Nanobody swaps against a Saprospiraceae TPM domain-containing protein

The surface covered by this nanobody was a largely helical face of a TPM domain-containing protein from a Saprospiraceae bacterium, where a hydrophobic patch lay among charged and polar side chains. Every structure and binding change described here came from computation, and none was observed in an experiment.

Target sequence: MYRFFSKAEEDIIIRAIRRVEKNSECEFRVHVDFADPHVSPIDAAIKAFNKLQMQYTRYRNGVLILILPERNEYAIIGDIGINSKVSSHYWNDVYDLMKAYYVDGRYVLGTVEAIEMIGLELVKYFPSERDHNELPDEISYTRK

Starting nanobody (VHH): EVQLVESGGGLVQAGGSLRLSCVASGITLGDGFAAWYRQPPGNERDWVATIGGSHTKYADSVKGRFTVSRDNAKNTLYLQMNSLEPEDTATYYCWDIENKIWGQGTLVTVSS

Computed backbone of the complex, before any changes:
């Protein structure tokens, strides 16, 4: 079994997700897929989103970052709720931000930067009305 | 004991600049989510800008003219306002999203 992020690196990413979910009513996941799904990165992200049941949010505002290490590819998708609040090119802007880090092998930093950029939209459009005391999400993996 | 205090407001000519400060005490702003709002006379409070980590987002009406930043060593959030217009006249508030605390506001008046 292979981990893409070390445990320490996962903790950094999970803290970023936790901050966004504490301050907004949303579901945010990072998923790493070591399988070759033989589809585009976007189609792979949609499949992972559905398999993780991320459509079941109050505001349809789930966000998934998918990483495909063996293809050196990645994708970001949002559900219809957040898509109605952001521009038509917003996810391309997030992709370009991540690319600037990923081409240099800075996967943790690029992932955190993406989470924080998306977090500004989630906090603005879907603010939390109460303190959350929920356990943080884990980074999920699909293994061969 | 926990408060946010804005300063730097005042009267300025159109085209001028002001820098607002929001100093936090009793809490640490850190890299958390924080925002600036403004309330024009006789109107509701409008969103101006949000900062979280290294990322910022601005209302269309101020984009390119206003810059939000912070100095964690001074526990202070800033709003640099350039090319001010009479429509920017408002009481400006900082908002700590993490702790849900408003400042008391600082008045900015832009004369033509």
């Amino acid at each position: 079994m292979y981990r893409f992020f070390s445990k320490a690196e996962e903790d950094i990413i999970i803290r970023a997700i936790r901050r966004v979910e504490k301050n907004s009513e949303c579901e945010f996941r990072v998923h790493v897929d070591f399988a070759d799904p033989h589809v585009s990165p976007i189609d792979a992200a949609i499949k992972a989103f559905n398999k993780l049941q991320m459509q079941y949010t109050r505001y349809r505002n789930g966000v998934l970052i998918l990483i495909l290490p063996e293809r050196n590819e990645y994708a970001i998708i949002g559900d219809i709720g957040i898509n109605s609040k952001v521009s038509s090119h917003y996810w391309n802007d997030v992709y370009d931000l991540m690319k600037a880090y990923y081409v240099d092998g800075r996967y943790v930093l690029g992932t955190v930067e993406a989470i924080e950029m998306i977090g500004l939209e989630l906090v603005k459009y879907f603010p939390s009305e109460r303190d959350h005391n929920e356990l943080p999400d884990e980074i999920s993996y699909t293994r061969k | 004991e926990v408060q946010l205090v804005e300063s730097g407001g005042g009267l300025v000519q159109a085209g001028g600049s002001l820098r607002l400060s929001c100093v936090a005490s009793g809490i640490t702003l850190g890299d958390g989510f924080a925002a600036w709002y403004r309330q024009p006379p006789g109107n509701e409070r409008d969103w101006v800008a949000t900062i979280g980590g290294s990322h910022t987002k601005y209302a269309d009406s101020v984009k390119g003219r206003f810059t939000v930043s912070r100095d964690n060593a001074k526990n202070t959030l800033y709003l640099q306002m350039n090319s001010l217009e009479p429509e920017d006249t408002a009481t400006y508030y900082c908002w700590d999203i993490e702790n849900k605390i408003w400042g008391q506001g600082t008045l900015v008046t832009v004369s033509s």

Residues are numbered sequentially along each chain, not by an antibody scheme. In the starting model, the binder's Phe33 (CDR1) lay against target Arg19, Val20, Asn23, Gly119, Leu120 and Val123. In CDR2, Ser54 and His55 hydrogen-bonded to target Glu113, and Lys57 formed a salt bridge with target Glu121. In CDR3, Ile97 rested on target Asn23 and Val123, while Glu98 paired with target Arg19 and hydrogen-bonded to Asn23. Framework Trp47 leaned on target Lys124.

Each mutant was made from, and compared with, the best design so far, called the template.

1. With Gly32Ser in place, the target was predicted to be engaged less well than by the template. This CDR1 position only grazed target Arg19 before and after. The binder's Glu98 gained a salt bridge to target Lys22 and now bonded to Asn23 through its backbone. These shifts did not clearly explain the loss; the loop may have needed glycine's flexibility.

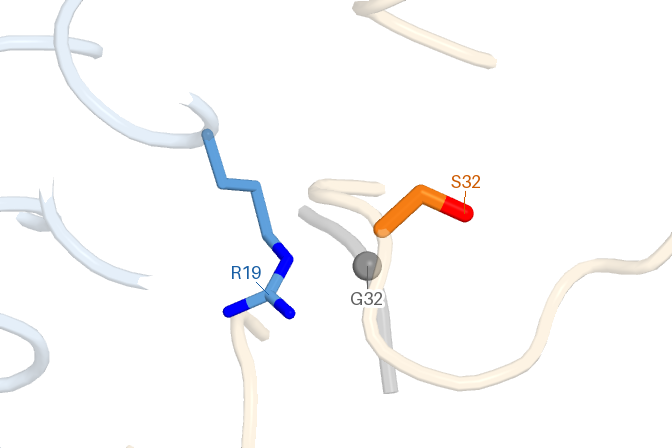
Gly32Ser beside target Arg19, with the old side chain in gray, the new one in orange and the target's residues in blue. Throughout, dashed lines are the polar contacts of just the one model drawn; a bond that most other predictions lack is treated as absent in the text.

2. The binder with Thr50Trp/Lys100Tyr was predicted to underperform the template by a wide margin. Thr50 (CDR2) had brushed target Leu120, and Lys100 (CDR3) had brushed target Ser128. The mutant could not be placed reliably, so its contacts were unknown. Tryptophan may have been too bulky beside Leu120, but the two swaps could not be separated.

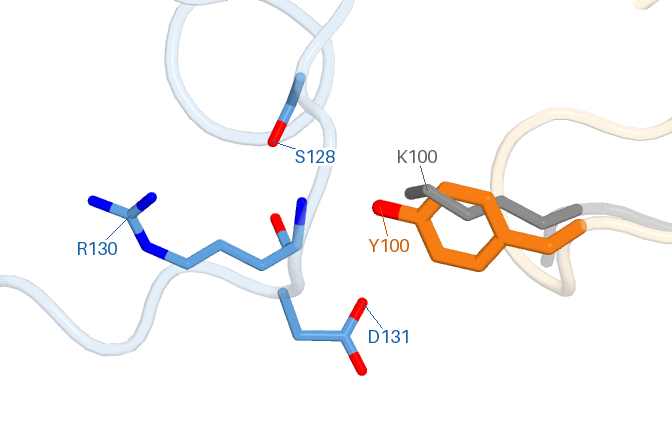
Lys100Tyr near target Ser128, Arg130 and Asp131, with the mutant laid onto the earlier design's pose.

3. The computed effect of Thr50Ser/Gly52Leu on binding was about neutral. Ser50 stayed at the fringe of target Leu120. In CDR2, Leu52 settled against target Glu116 and Leu120, which glycine had hardly reached, while the binder's Glu98 lost its hydrogen bond to Asn23. Gains and losses may have cancelled, and the template was kept.

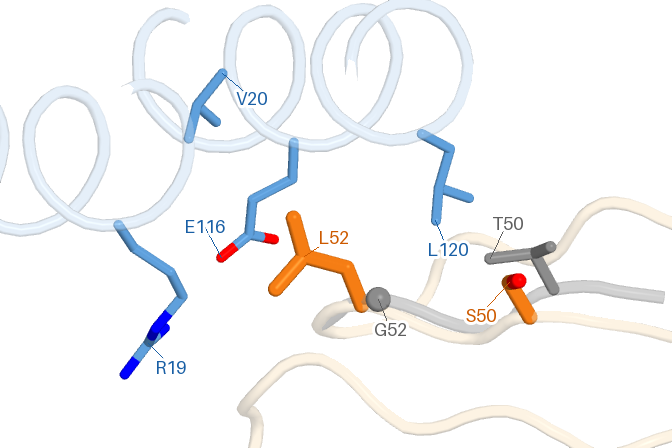
Thr50Ser/Gly52Leu with target Arg19, Val20, Glu116 and Leu120.

4. Gly53Ala/Ser54Lys was annotated as roughly affinity-neutral in the prediction. Ala53 (CDR2), like glycine, made only glancing contact with target Glu116. Lys54 replaced serine's hydrogen bond to target Glu113 with a salt bridge. The charges suited each other, but exposed ion pairs often gain little because both partners must give up water.

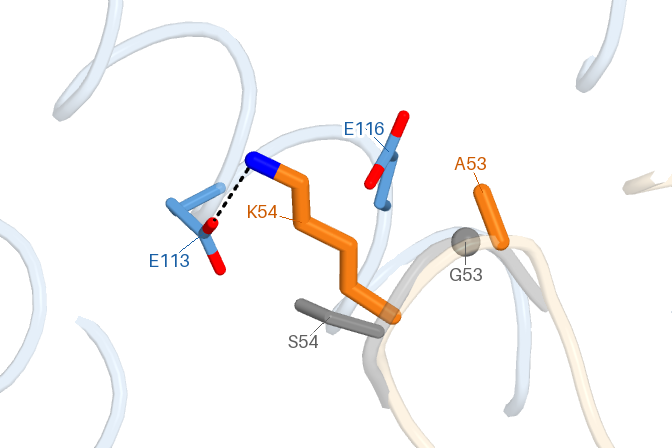
Gly53Ala/Ser54Lys with target Glu113 and Glu116.

5. When Thr50Asp/Ser54Arg was introduced, the modelled complex was far weaker. No dependable arrangement emerged to show what replaced the light contact of Thr50 with target Leu120 or the bond from Ser54 to target Glu113. Arginine could in principle complement that glutamate, so a carboxylate beside the hydrophobic leucine was the likelier problem.

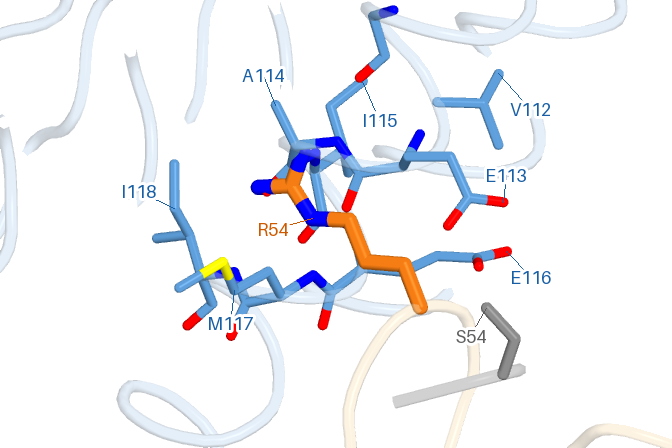
Ser54Arg near target Val112, Glu113, Glu116 and Met117, with the mutant laid onto the earlier design's pose.

6. With Gly52Leu/Ser54Arg in place, the target was predicted to be engaged better, and this mutant became the template. Leu52 reached target Arg19, Glu116 and Leu120, apparently filling space that glycine had left empty. Arg54 lay along target Glu113, formed a salt bridge with it and added a hydrogen bond to Tyr101. The binder's His55 also closed against Glu113, although Glu98 lost its bond to Asn23. Neither swap was tested alone, so the credit belonged to the pair.

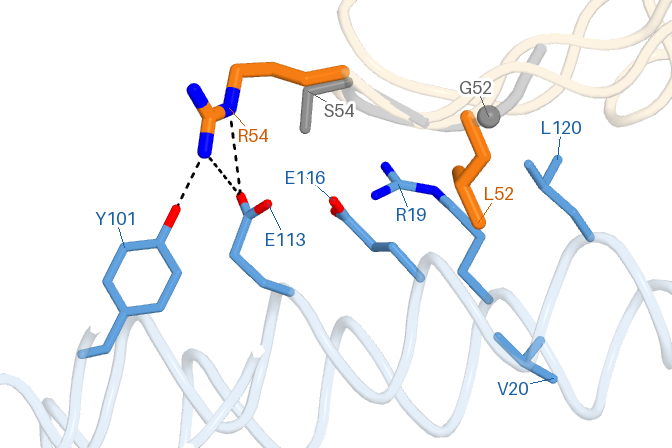
Gly52Leu/Ser54Arg with target Arg19, Tyr101, Glu113, Glu116 and Leu120.

7. The binder with Leu52Lys/Gly53Ala fell far short of the template in predicted binding. Lys52 still lay against target Glu116 and Leu120 and gained a salt bridge to Glu116, but it brought a positive charge close to target Arg19. The binder's Phe33 and Glu98 both lost their packing against that arginine, and His55 lost its packing against Glu113. Ala53 remained peripheral, as in mutant 4, so repulsion from Lys52 was the more plausible cause.

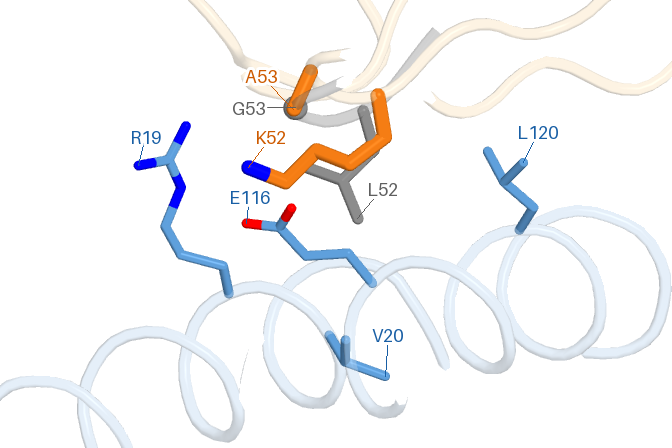
Leu52Lys/Gly53Ala with target Arg19, Val20, Glu116 and Leu120.

8. The computed effect of Lys57Arg on binding was a reduction. Lysine had stretched along target Leu120, Glu121 and Lys124. Arginine kept the salt bridge to Glu121 and added a hydrogen bond to target Tyr125, but gave up the packing against Leu120 and Lys124 and placed its charge near the latter. Shape therefore seemed to matter here as well as charge.

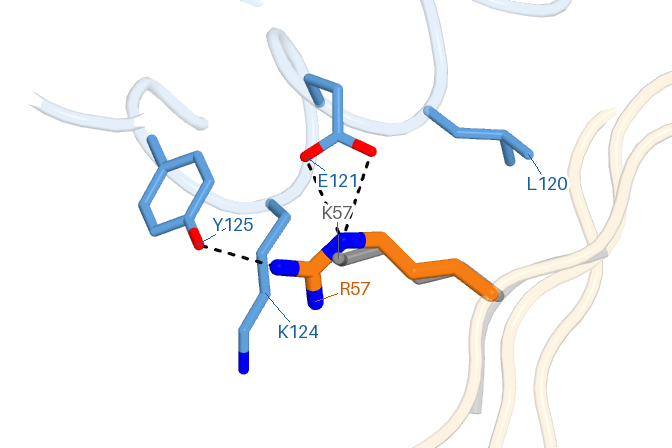
Lys57Arg with target Leu120, Glu121, Lys124 and Tyr125.

9. Leu52Ser/His55Leu was annotated as strongly affinity-reducing in the prediction. In the template, Leu52 had covered target Arg19, Glu116 and Leu120, while His55 had touched Leu97, Met117 and their neighbours and hydrogen-bonded to the side chain and backbone of Glu113. The mutant's position on the target was uncertain. Serine offered less hydrophobic surface and leucine could not make histidine's bonds, so either swap could have contributed.

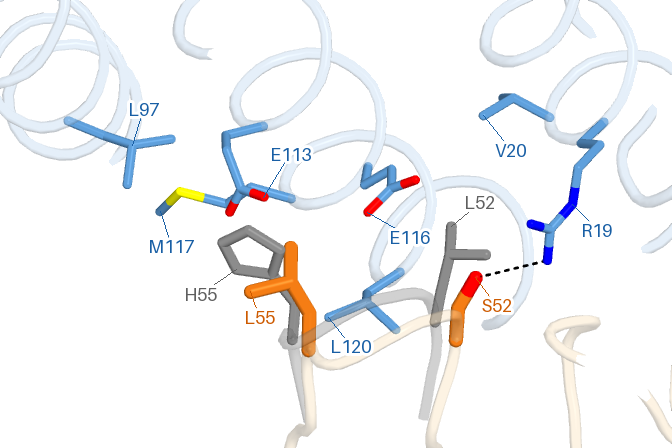
Leu52Ser/His55Leu with target Arg19, Leu97, Glu113, Glu116, Met117 and Leu120.

10. When Phe33Gly/Arg54Lys was introduced, the predicted complex was much weaker and had no trustworthy geometry. Glycine removed the ring that had covered the patch around target Val20, Gly119, Leu120 and Val123. Lysine at binder position 54 had been tolerated in mutant 4, where it paired with target Glu113, so the missing ring probably mattered more.

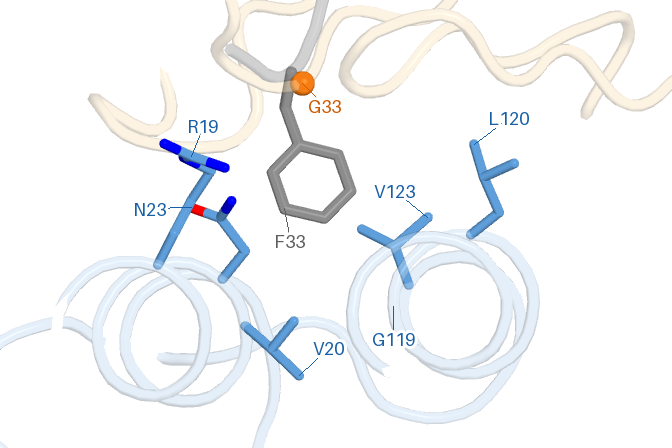
Phe33Gly with target Arg19, Val20, Asn23, Gly119, Leu120 and Val123.

11. With Asp31Ile/Phe33Asp in place, the target was predicted to be engaged far less well, and the model could not settle on a binding mode. Asp31 (CDR1) had only skimmed target Arg19, whereas Phe33 had sat on the hydrophobic patch. Putting a carboxylate on that patch was probably costly, although the share due to Ile31 was unknown.

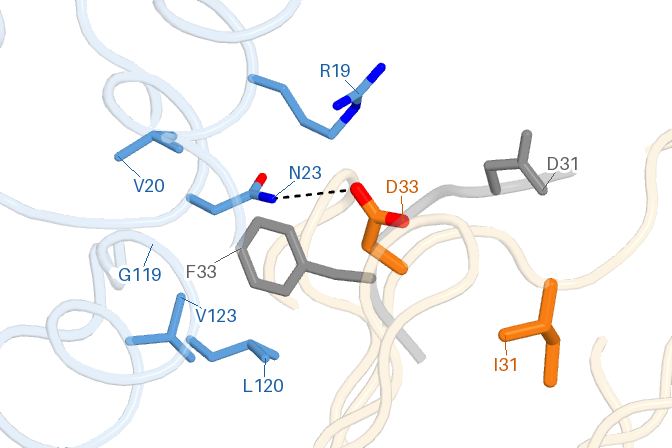
Asp31Ile/Phe33Asp with target Arg19, Val20, Asn23, Gly119, Leu120 and Val123.

12. The binder with Ala34Val/Leu52Ile was predicted to outbind the template and replaced it. Position 34 (CDR1) had no lasting contact with the target in either form, and Ile52 met the same target residues as leucine: Arg19, Glu116 and Leu120. The contacts thus did not explain the gain. Either branched side chain might have steadied its part of the binder.

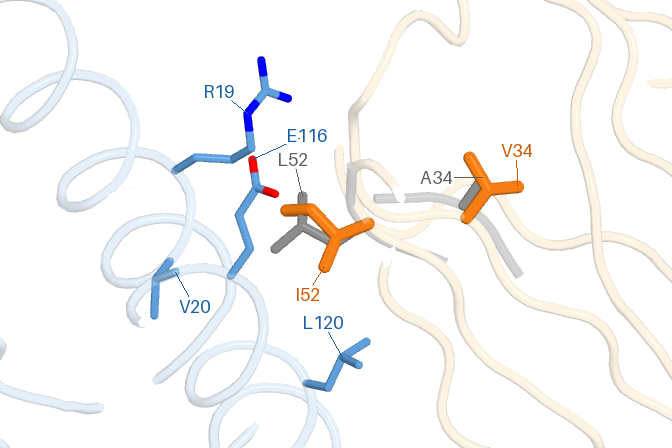
Ala34Val/Leu52Ile with target Arg19, Val20, Glu116 and Leu120.

13. The computed effect of Phe33Ser/Ile52Tyr on binding was a large reduction, with no convincing placement of the binder. Both original side chains had rested on target Arg19 and Leu120. Serine presumably left the hydrophobic patch uncovered, and tyrosine either failed to compensate from position 52 or crowded the site itself.

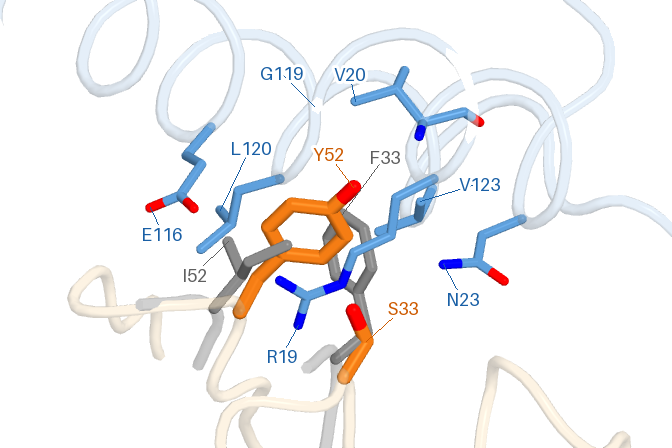
Phe33Ser/Ile52Tyr with target Arg19, Val20, Asn23, Glu116, Leu120 and Val123.

14. Arg54His was annotated as about affinity-neutral in the prediction, and the template kept its arginine. Histidine still lay against target Glu113 and hydrogen-bonded to it, but lacked the salt bridge and the bond to target Tyr101. This suggested that a polar partner for Glu113 was sufficient here, even without a full positive charge.

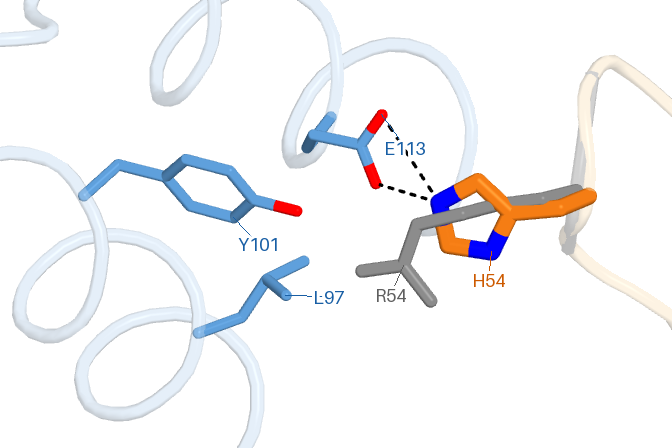
Arg54His with target Leu97, Tyr101 and Glu113.

15. When Gly53Arg was introduced, the modelled complex was tighter, and the swap was carried forward. Glycine had scarcely met target Glu116, whereas arginine lay against it and formed salt bridges with both Glu113 and Glu116. The binder's His55 lost its contact with target Leu120 and its bond to the Glu113 backbone. Reaching the acidic pair, which alanine was too short to do, apparently outweighed those losses.

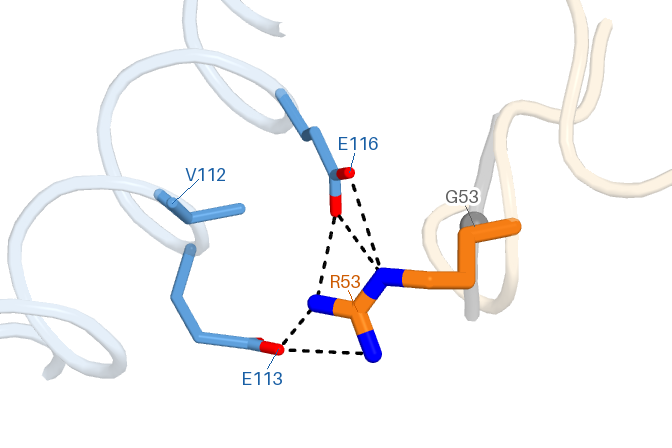
Gly53Arg with target Val112, Glu113 and Glu116.

16. With Phe33Asp/Glu98Ser in place, the target was predicted to be engaged far more poorly than by the template. The mutant's orientation was too uncertain to read contacts from. It lacked both the ring over the hydrophobic patch and the glutamate that had paired with target Arg19. The outcome resembled that of every other mutant without Phe33, leaving the value of Glu98 unresolved.

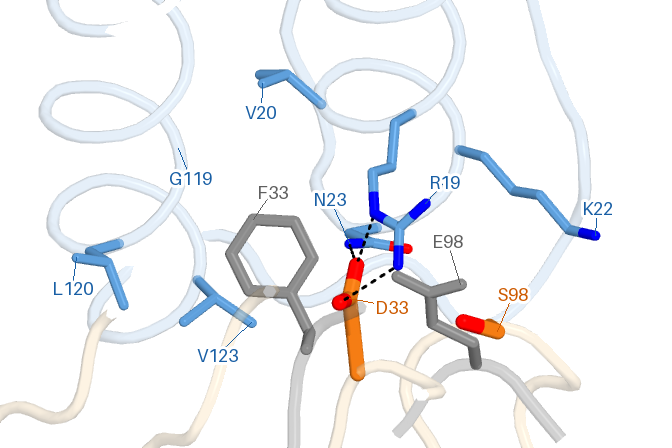
Phe33Asp/Glu98Ser with target Arg19, Val20, Lys22, Asn23, Leu120 and Val123.

17. The binder with Lys57Gly/Ile97Leu was predicted to underperform the template badly and could not be positioned with confidence. Glycine removed the side chain that had paired with target Glu121 and lain along Leu120 and Lys124. Leucine changed the branching of the CDR3 residue that had met target Asn23 and Val123. Losing the lysine was the more drastic change, but its role was not isolated.

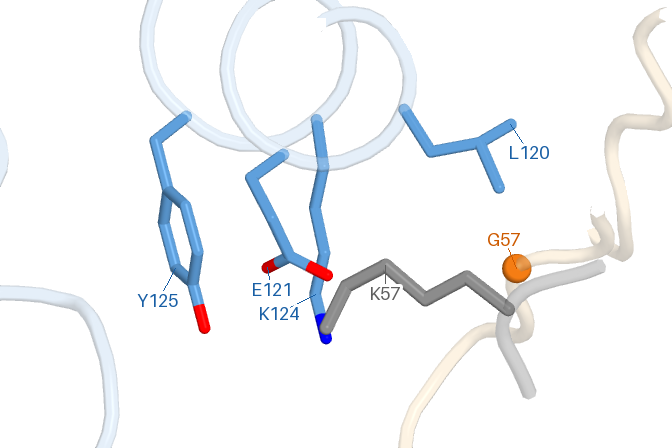
Lys57Gly with target Leu120, Glu121, Lys124 and Tyr125.

The best design overall was mutant 15, which carried Ala34Val/Gly52Ile/Gly53Arg/Ser54Arg relative to the start. Its predicted binding was far better than that of the starting nanobody, and its interface was modelled with confidence.

Final sequence: EVQLVESGGGLVQAGGSLRLSCVASGITLGDGFVAWYRQPPGNERDWVATIIRRHTKYADSVKGRFTVSRDNAKNTLYLQMNSLEPEDTATYYCWDIENKIWGQGTLVTVSS

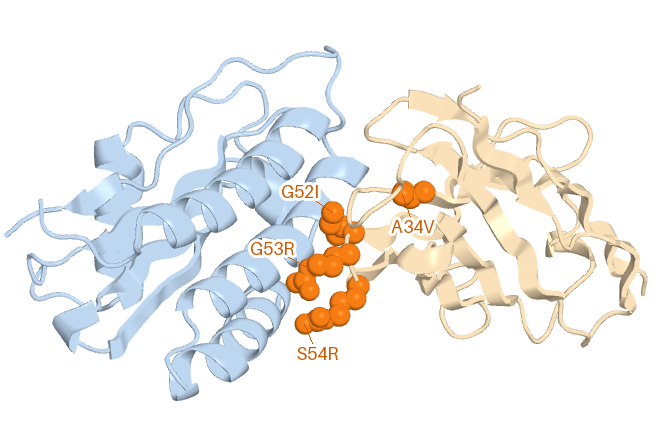
The whole final complex, with the target in pale blue, the binder in pale orange and the side chains that differ from the start as orange spheres.

The predictions favored a binder that covered the target's hydrophobic patch at Val20, Leu120 and Val123 with the aromatic Phe33, flanked by Ile97 and a branched aliphatic residue at position 52. Around that core, they favored arginine at binder position 53 for target Glu113 and Glu116, a hydrogen-bond donor such as arginine or histidine at 54, and lysine at 57 for target Glu121. His55 against target Glu113 and Glu98 against target Arg19 were retained, though neither was tested alone, and Val34 came with a gain despite making no steady contact.

Among single swaps, the predictions disfavored serine at binder position 32 and arginine at 57. On the less certain evidence of paired swaps, they also argued against a small or charged residue at 33, a bulky or acidic one at 50, and a positive charge at 52, next to the target's Arg19.